# Substitutions in a minibinder against a Rhodococcus DUF1214 domain-containing protein

Target sequence: MKSTMSGLGQAYLGAYLDADGNWLDGGRAYTLHVPAGVPAKLFWSATVYDVDTRCLVDNEQGRGDRGSRDTDLVVGDDGSVDLYFGPTAPPSRESNWVQTIPDRHWFCYFRLYGPLEPYFDRSWKLGDITGL

Starting binder: GKLKFEEKKEIVEVAGYRLNAVIIAVDPPDVFLDKDTINIFVIVPPDLPYKKQVKLSKKVRKYYKKRFKKELGKDVNVNIDIINEDPEDFLLQ

Predicted starting complex, target first:
Amino acid sequence: MKSTMSGLGQAYLGAYLDADGNWLDGGRAYTLHVPAGVPAKLFWSATVYDVDTRCLVDNEQGRGDRGSRDTDLVVGDDGSVDLYFGPTAPPSRESNWVQTIPDRHWFCYFRLYGPLEPYFDRSWKLGDITGL
Amino acid sequence: GKLKFEEKKEIVEVAGYRLNAVIIAVDPPDVFLDKDTINIFVIVPPDLPYKKQVKLSKKVRKYYKKRFKKELGKDVNVNIDIINEDPEDFLLQ
């Protein structure tokens, strides 16, 4: 994912492609593994955008993001979070899912608000979005 | 020449809303971006329904694309990020 830093005290990692180098297809299911210990002093979020409009995904779910401030987020035993993207909710993981739109391409920004040293020295890394 | 600007905070009026906007970064062209991309965060009223946030962001993008085409003499990509958080928490360093 492409890394960018703003003067607002955030870093963001952007992806237009899955791990195989294909455009993210709104009609397919994907996952993003968020390792434990995200180095964000304040919070983190993953936000979904439509490639053609370059704006928030216009889904029926009525939200474009999932993040550390979601109280219903399912967290793994090791503190990691699996996020999901696709046209339908995955079983028992709707709380970790952002709906995408069939026949549309999307991109994701993963944001760290108040990024800490493990982001900068890359001891914490965010992998690619992968197709299911 | 290449786009050069500092991160800038401004207030814009779009679709009857007075919005705080932050122009953050210019991303140069790459394999998947055919031209310079300007990233802009827009802080919206926190009670605005999501569907209206989507519509407003499209109008804000249209405003900025038109403005930058006029100011820069070329077409650019504009990415609009919507922020519905407290501006003090988001804008402070």

All structures and binding outcomes here are computed predictions, not measurements.

## Round 1: isoleucine 43 to valine, tyrosine 50 to lysine

Is this pair of substitutions deleterious to binding?

Prediction: Yes, severely, and the binder finds no reliable placement. Its Ile43, in the third strand, has no lasting target contact. Its Tyr50, in the first helix, lies against the target's Leu56, Val57 and Gly62 to Gly64, hydrogen bonding to the Val57 and Gly64 backbone. That makes Tyr50 the likelier cause, though two changes are mixed here. The starting design remains the incumbent, the best so far.

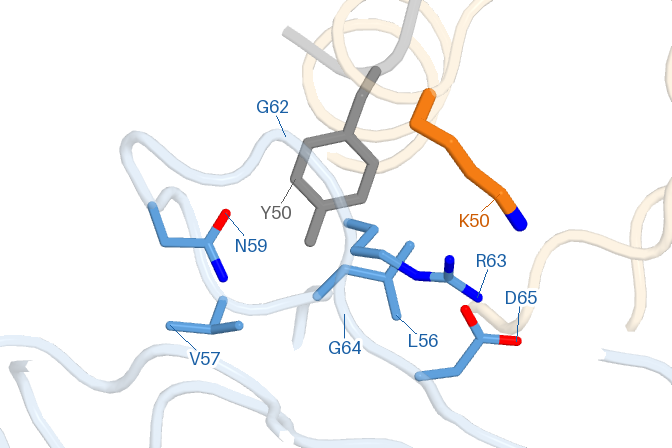
Binder tyrosine 50 (gray) to lysine (orange), with target residues including Leu56, Val57 and Gly64 (blue). Each close-up shows one of several predicted models, with close polar atoms joined by dashes; some don't hold up in repeat predictions, and the text doesn't count them.

## Round 2: isoleucine 24 to threonine, aspartate 27 to methionine

Would ordering this variant give me a better binder?

Prediction: No, an equivalent one, so the incumbent stays. In the binder's second strand, Ile24 only grazes the target's Gln10 and Tyr12, and threonine makes no lasting contact. Position 27 trades a faint touch on target Tyr109 for one on Tyr12.

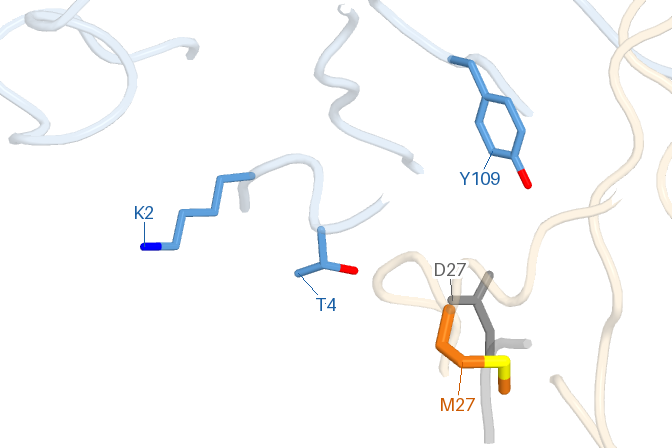
Aspartate 27 to methionine, with target Lys2, Thr4 and Tyr109.

## Round 3: valine 54 to isoleucine

Might this variant be expected to bind more poorly?

Prediction: No; binding should be similar. Either side chain rests against target Asp58 from the binder's first helix, so the extra carbon finds no new partner. Valine stays.

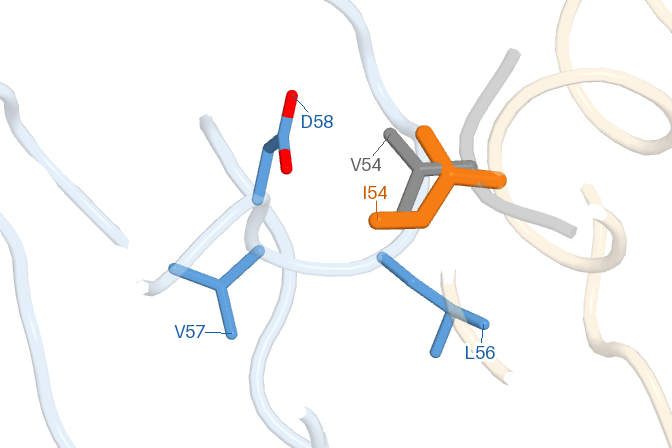
Valine 54 to isoleucine, with target Leu56, Val57 and Asp58.

## Round 4: proline 87 to aspartate

Would this substitution tighten or loosen the grip on the target?

Prediction: Tighten it greatly. Pro87, in the binder's second helix, has no lasting target contact. Aspartate forms a salt bridge with target Arg69, taking over from binder Glu85. Binder Phe90 also shifts from target Tyr113 to Leu42 and Phe43, and binder Lys58 pairs with target Asp58. A better-placed negative charge plausibly seats this helix more firmly. This variant becomes the incumbent.

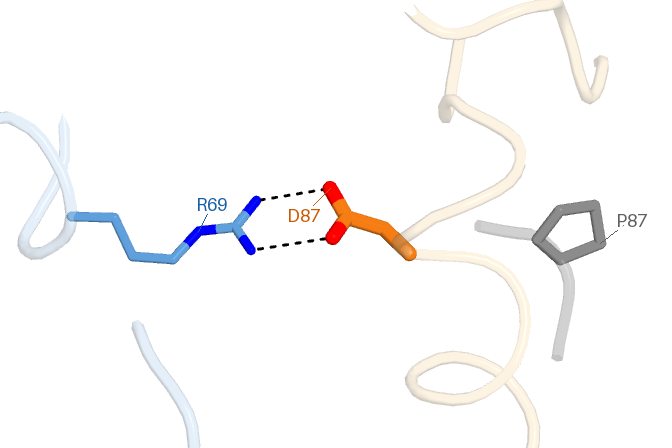
Proline 87 to aspartate, with target Arg69 and the old binder overlaid on the new pose.

## Round 5: leucine 33 to arginine, aspartate 87 to asparagine

Gain, loss or no change from these substitutions?

Prediction: Loss. Binder Asn87 meets target Phe43 and hydrogen bonds to Arg69, but a neutral amide cannot form the salt bridge. Loop position 33 of the binder stays marginal: leucine brushes target Arg54, and arginine adds only glancing contact with Tyr16 and Tyr109. The lost charge pair is a plausible but unisolated cause. Neither substitution is kept.

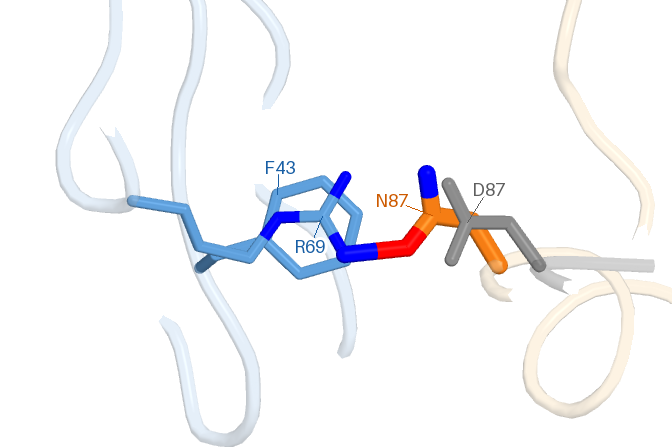
Aspartate 87 to asparagine, with target Phe43 and Arg69.

## Round 6: tyrosine 50 to lysine

Is this substitution on its own deleterious to binding?

Prediction: Yes, severely; again no dependable complex emerges. This one change is enough to undo the predicted interface. A flexible, charged lysine presumably cannot replace a flat ring lying along the target's Gly62 to Gly64 loop and a hydroxyl able to bond with backbone. Tyrosine stays.

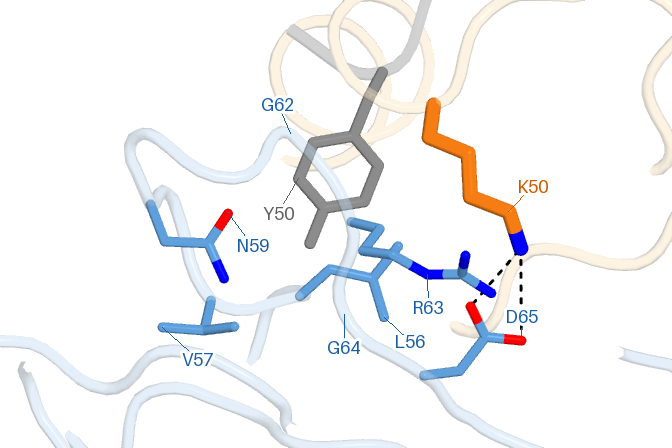
Tyrosine 50 to lysine, with target Leu56, Val57 and Gly62 to Asp65.

## Round 7: glutamate 7 to aspartate, leucine 91 to alanine

Would ordering this pair give me a better binder?

Prediction: No, a comparable one, and the incumbent stands. Binder loop position 7 skims target Gly7 with either acid. Leu91, in the binder's second helix, lightly touches target Leu8 to Gln10 and Tyr113; alanine sits against Tyr113 and makes a backbone hydrogen bond to Gln10. Neither longer side chain seems essential.

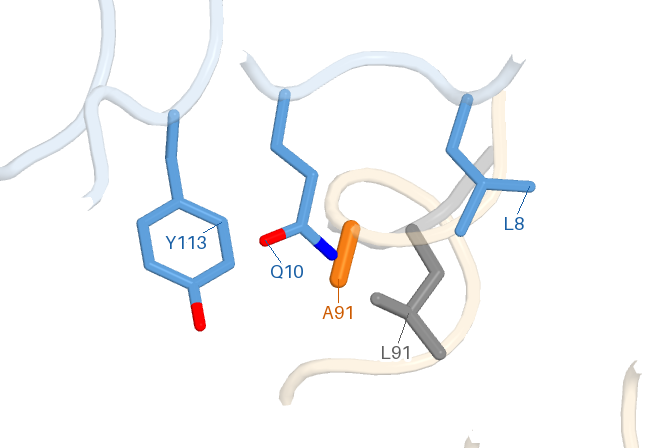
Leucine 91 to alanine, with target Leu8, Gln10 and Tyr113.

## Round 8: serine 57 to isoleucine, glutamine 93 to serine

Might this variant be expected to bind more poorly?

Prediction: Yes, poorer binding is expected. In the binder's first helix, Ile57 keeps serine's contact with target Cys55 and adds Leu56. However, the binder's final residue loses its backbone hydrogen bond with target Gly9, and binder Asn79 loses its bonds to target Arg54 and Tyr109. These losses may outweigh the added packing, though either substitution could be responsible. Both are dropped.

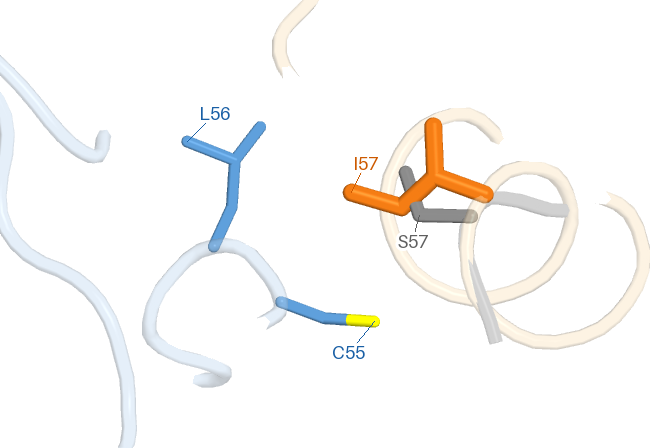
Serine 57 to isoleucine, with target Cys55 and Leu56.

## Round 9: aspartate 87 to histidine

Would this substitution tighten or loosen the grip?

Prediction: Loosen it greatly. Binder His87 leans on target Phe43 and Arg69 and hydrogen bonds to the arginine, but the salt bridge is gone. As with asparagine, a hydrogen bond appears to be a poor replacement for negative charge. Aspartate stays.

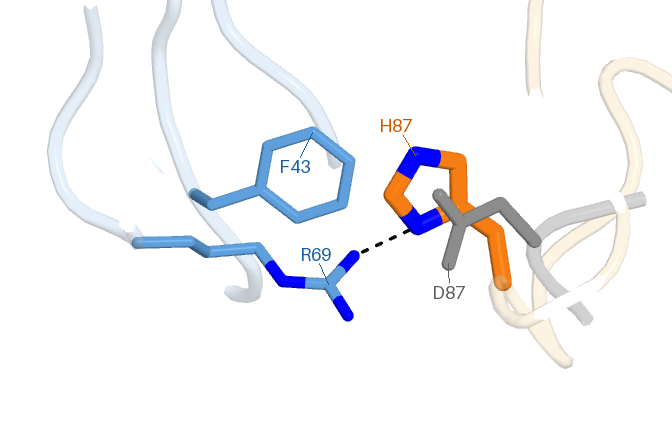
Aspartate 87 to histidine, with target Phe43 and Arg69.

## Round 10: lysine 51 to methionine

Gain, loss or no change from this substitution?

Prediction: No real change. Lys51, in the binder's first helix, forms a salt bridge with target Asp58, which methionine merely brushes. This charge pair seems dispensable, perhaps because binder Lys58 also pairs with that aspartate. The incumbent is retained.

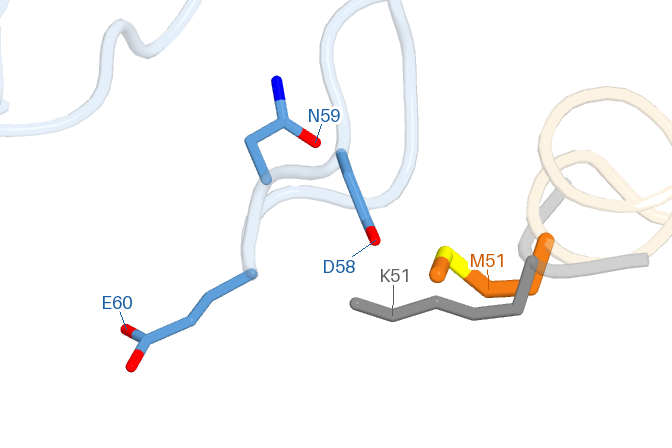
Lysine 51 to methionine, with target Asp58, Asn59 and Glu60.

## Round 11: proline 46 to glutamate, aspartate 87 to proline

Are these substitutions deleterious to binding?

Prediction: Yes, strongly. Binder loop position 46 has no lasting target contact before or after. Proline at 87 gives up the salt bridge, and target Arg69 returns to binder Glu85. This mirrors round 4, suggesting that the bridge works better from position 87. Both substitutions are discarded.

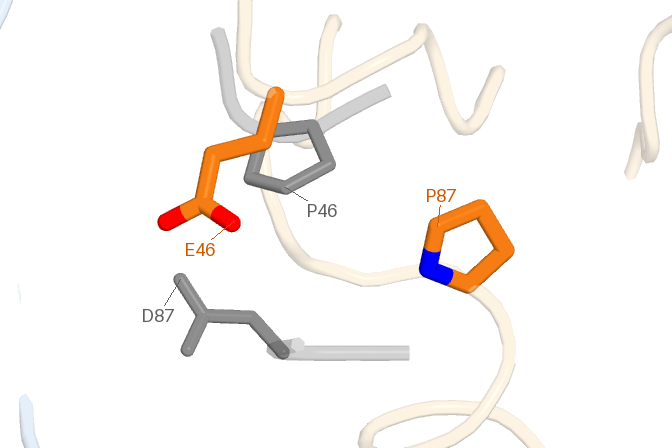
Aspartate 87 to proline and proline 46 to glutamate, with the old binder overlaid on the new pose and no target residue near enough to draw.

## Round 12: asparagine 79 to serine

Would ordering this substitution give me a better binder?

Prediction: No, a worse one. From the binder's fourth strand, Asn79 hydrogen bonds to target Arg54 and Tyr109. Serine, probably too short, only grazes them and Phe107. The binder shifts, its Asp34 pairing with target Arg54 while its Phe32 leaves target Trp23. Asparagine stays.

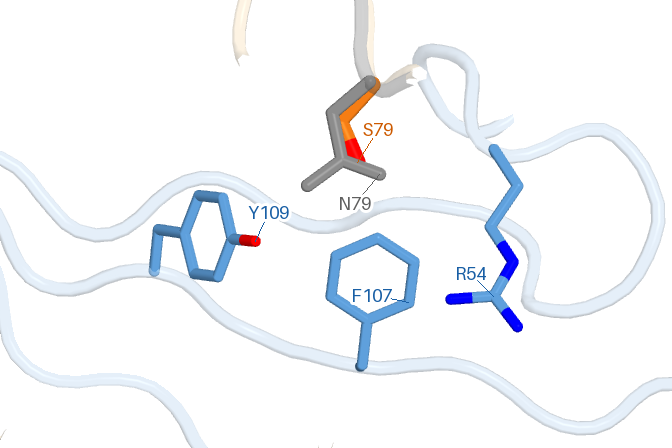
Asparagine 79 to serine, with target Arg54, Phe107 and Tyr109.

## Round 13: aspartate 81 to glycine, leucine 91 to isoleucine

Might this variant be expected to bind more poorly?

Prediction: Yes, it should bind less well. Asp81, also in the binder's fourth strand, hydrogen bonds to target Tyr49 and forms a salt bridge with Arg111; glycine does neither. Binder Ile91 fits more closely than leucine against target Leu8 and Tyr113. Losing the aspartate is the likelier cause, though it is not tested alone. The incumbent holds.

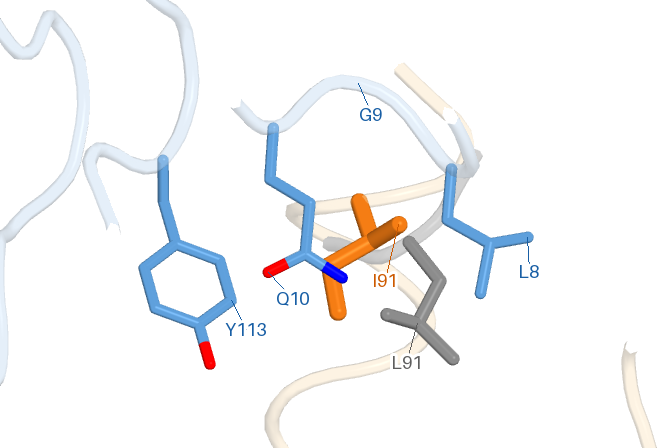
Leucine 91 to isoleucine, with target Leu8, Gly9, Gln10 and Tyr113.

## Round 14: leucine 33 to serine, valine 54 to tyrosine

Would this pair tighten or loosen the grip?

Prediction: Tighten it. The substituted positions do not explain why: binder residue 33 still skims target Arg54, and residue 54 still rests on target Asp58. Elsewhere, binder Phe32 gains target Val51 and Phe107, and binder Asp27 hydrogen bonds to target Tyr12, while binder Lys58 loses its salt bridge. Neither substitution can be credited separately, and both enter the new incumbent.

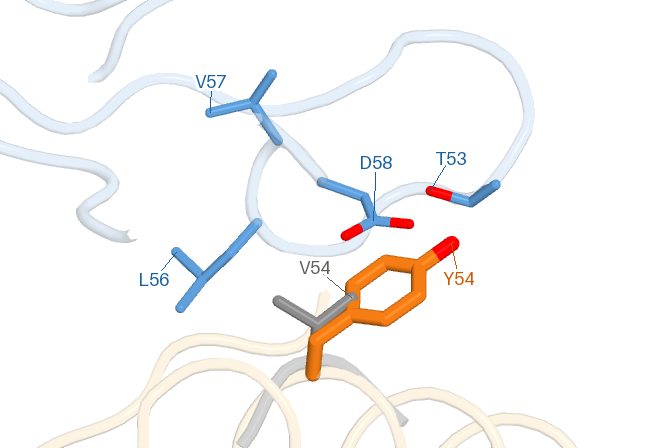
Valine 54 to tyrosine, with target Thr53, Leu56, Val57 and Asp58.

## Round 15: tyrosine 54 to isoleucine

Gain, loss or no change from this substitution?

Prediction: Gain. Binder Ile54 keeps the contact with target Asp58 and adds Leu56, a natural partner for a branched hydrophobic side chain. Binder Lys51 also pairs with target Glu60. Isoleucine only matched valine in round 3, where no Leu56 contact appeared, so its value may depend on the surrounding design. This variant becomes the incumbent.

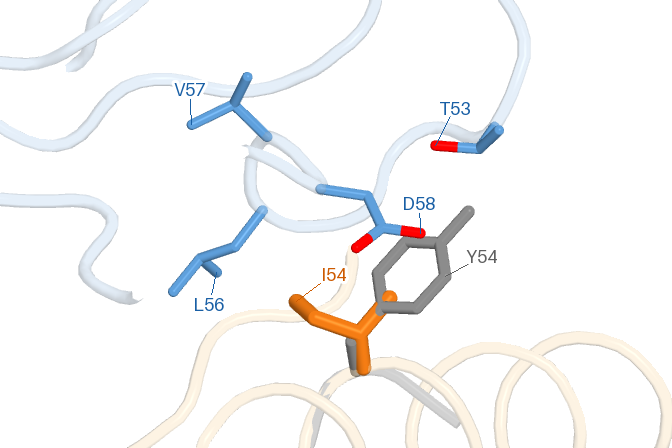
Tyrosine 54 to isoleucine, with target Thr53, Leu56, Val57 and Asp58.

## Round 16: tyrosine 50 to phenylalanine, arginine 61 to phenylalanine

Are these substitutions deleterious to binding?

Prediction: Yes, severely, leaving no trustworthy bound arrangement. Binder position 50 keeps its ring but loses its hydroxyl. Arg61, in the same helix, lies against target Thr53 and Arg54 and hydrogen bonds to the Thr53 backbone, a bond phenylalanine's side chain cannot make. Either loss could be decisive, and neither substitution is kept.

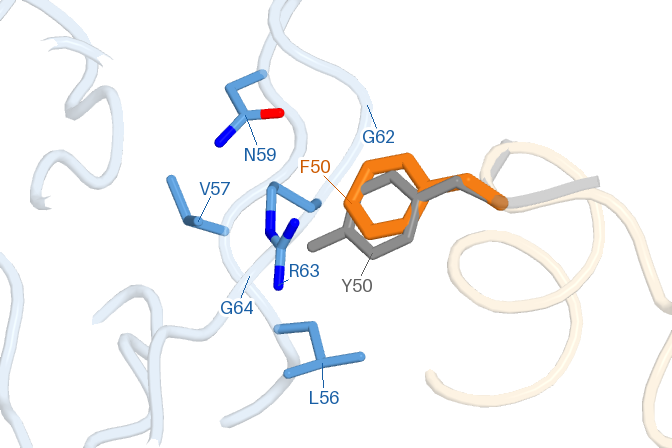
Tyrosine 50 to phenylalanine, with target Leu56, Val57 and Gly62 to Gly64.

## What the target wants from a binder

The best design comes from round 15 and is predicted to bind far better than the start. It carries leucine 33 to serine, valine 54 to isoleucine and proline 87 to aspartate.

Final binder: GKLKFEEKKEIVEVAGYRLNAVIIAVDPPDVFSDKDTINIFVIVPPDLPYKKQIKLSKKVRKYYKKRFKKELGKDVNVNIDIINEDDEDFLLQ

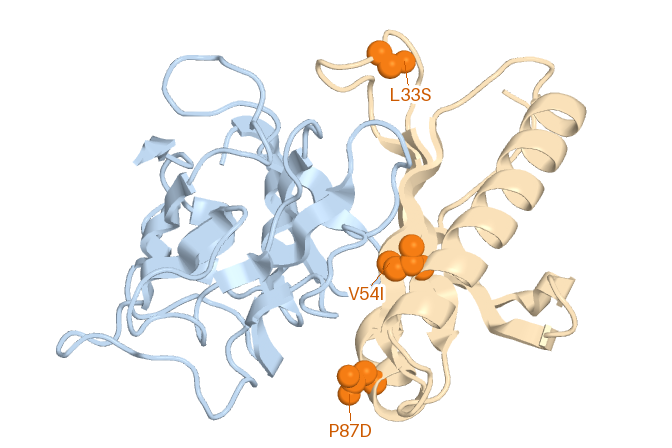
The final complex, with the target pale blue, the binder pale orange and side chains that differ from the start as orange spheres.

The predictions most clearly favor binder Tyr50 against the target's Leu56 to Gly64 loop and a negative charge at binder position 87 facing target Arg69. They also favor Asn79, reaching target Arg54 and Tyr109, and isoleucine over tyrosine at 54, beside target Leu56. Evidence for Ser33, Arg61 and Asp81 is less direct, coming from paired substitutions.

Other modelled contacts are never varied: binder Ile80 pairs its backbone with target Arg54, while binder Phe32 and Phe90 occupy hydrophobic patches around target Trp23 and Phe43, respectively. Binder positions 7, 24, 27, 51 and 91 appear tolerant of some change.

The predictions argue against lysine at 50, uncharged residues at 87, shortening Asn79, and trading the hydrogen-bonding groups of Tyr50 and Arg61 together for plain aromatic rings.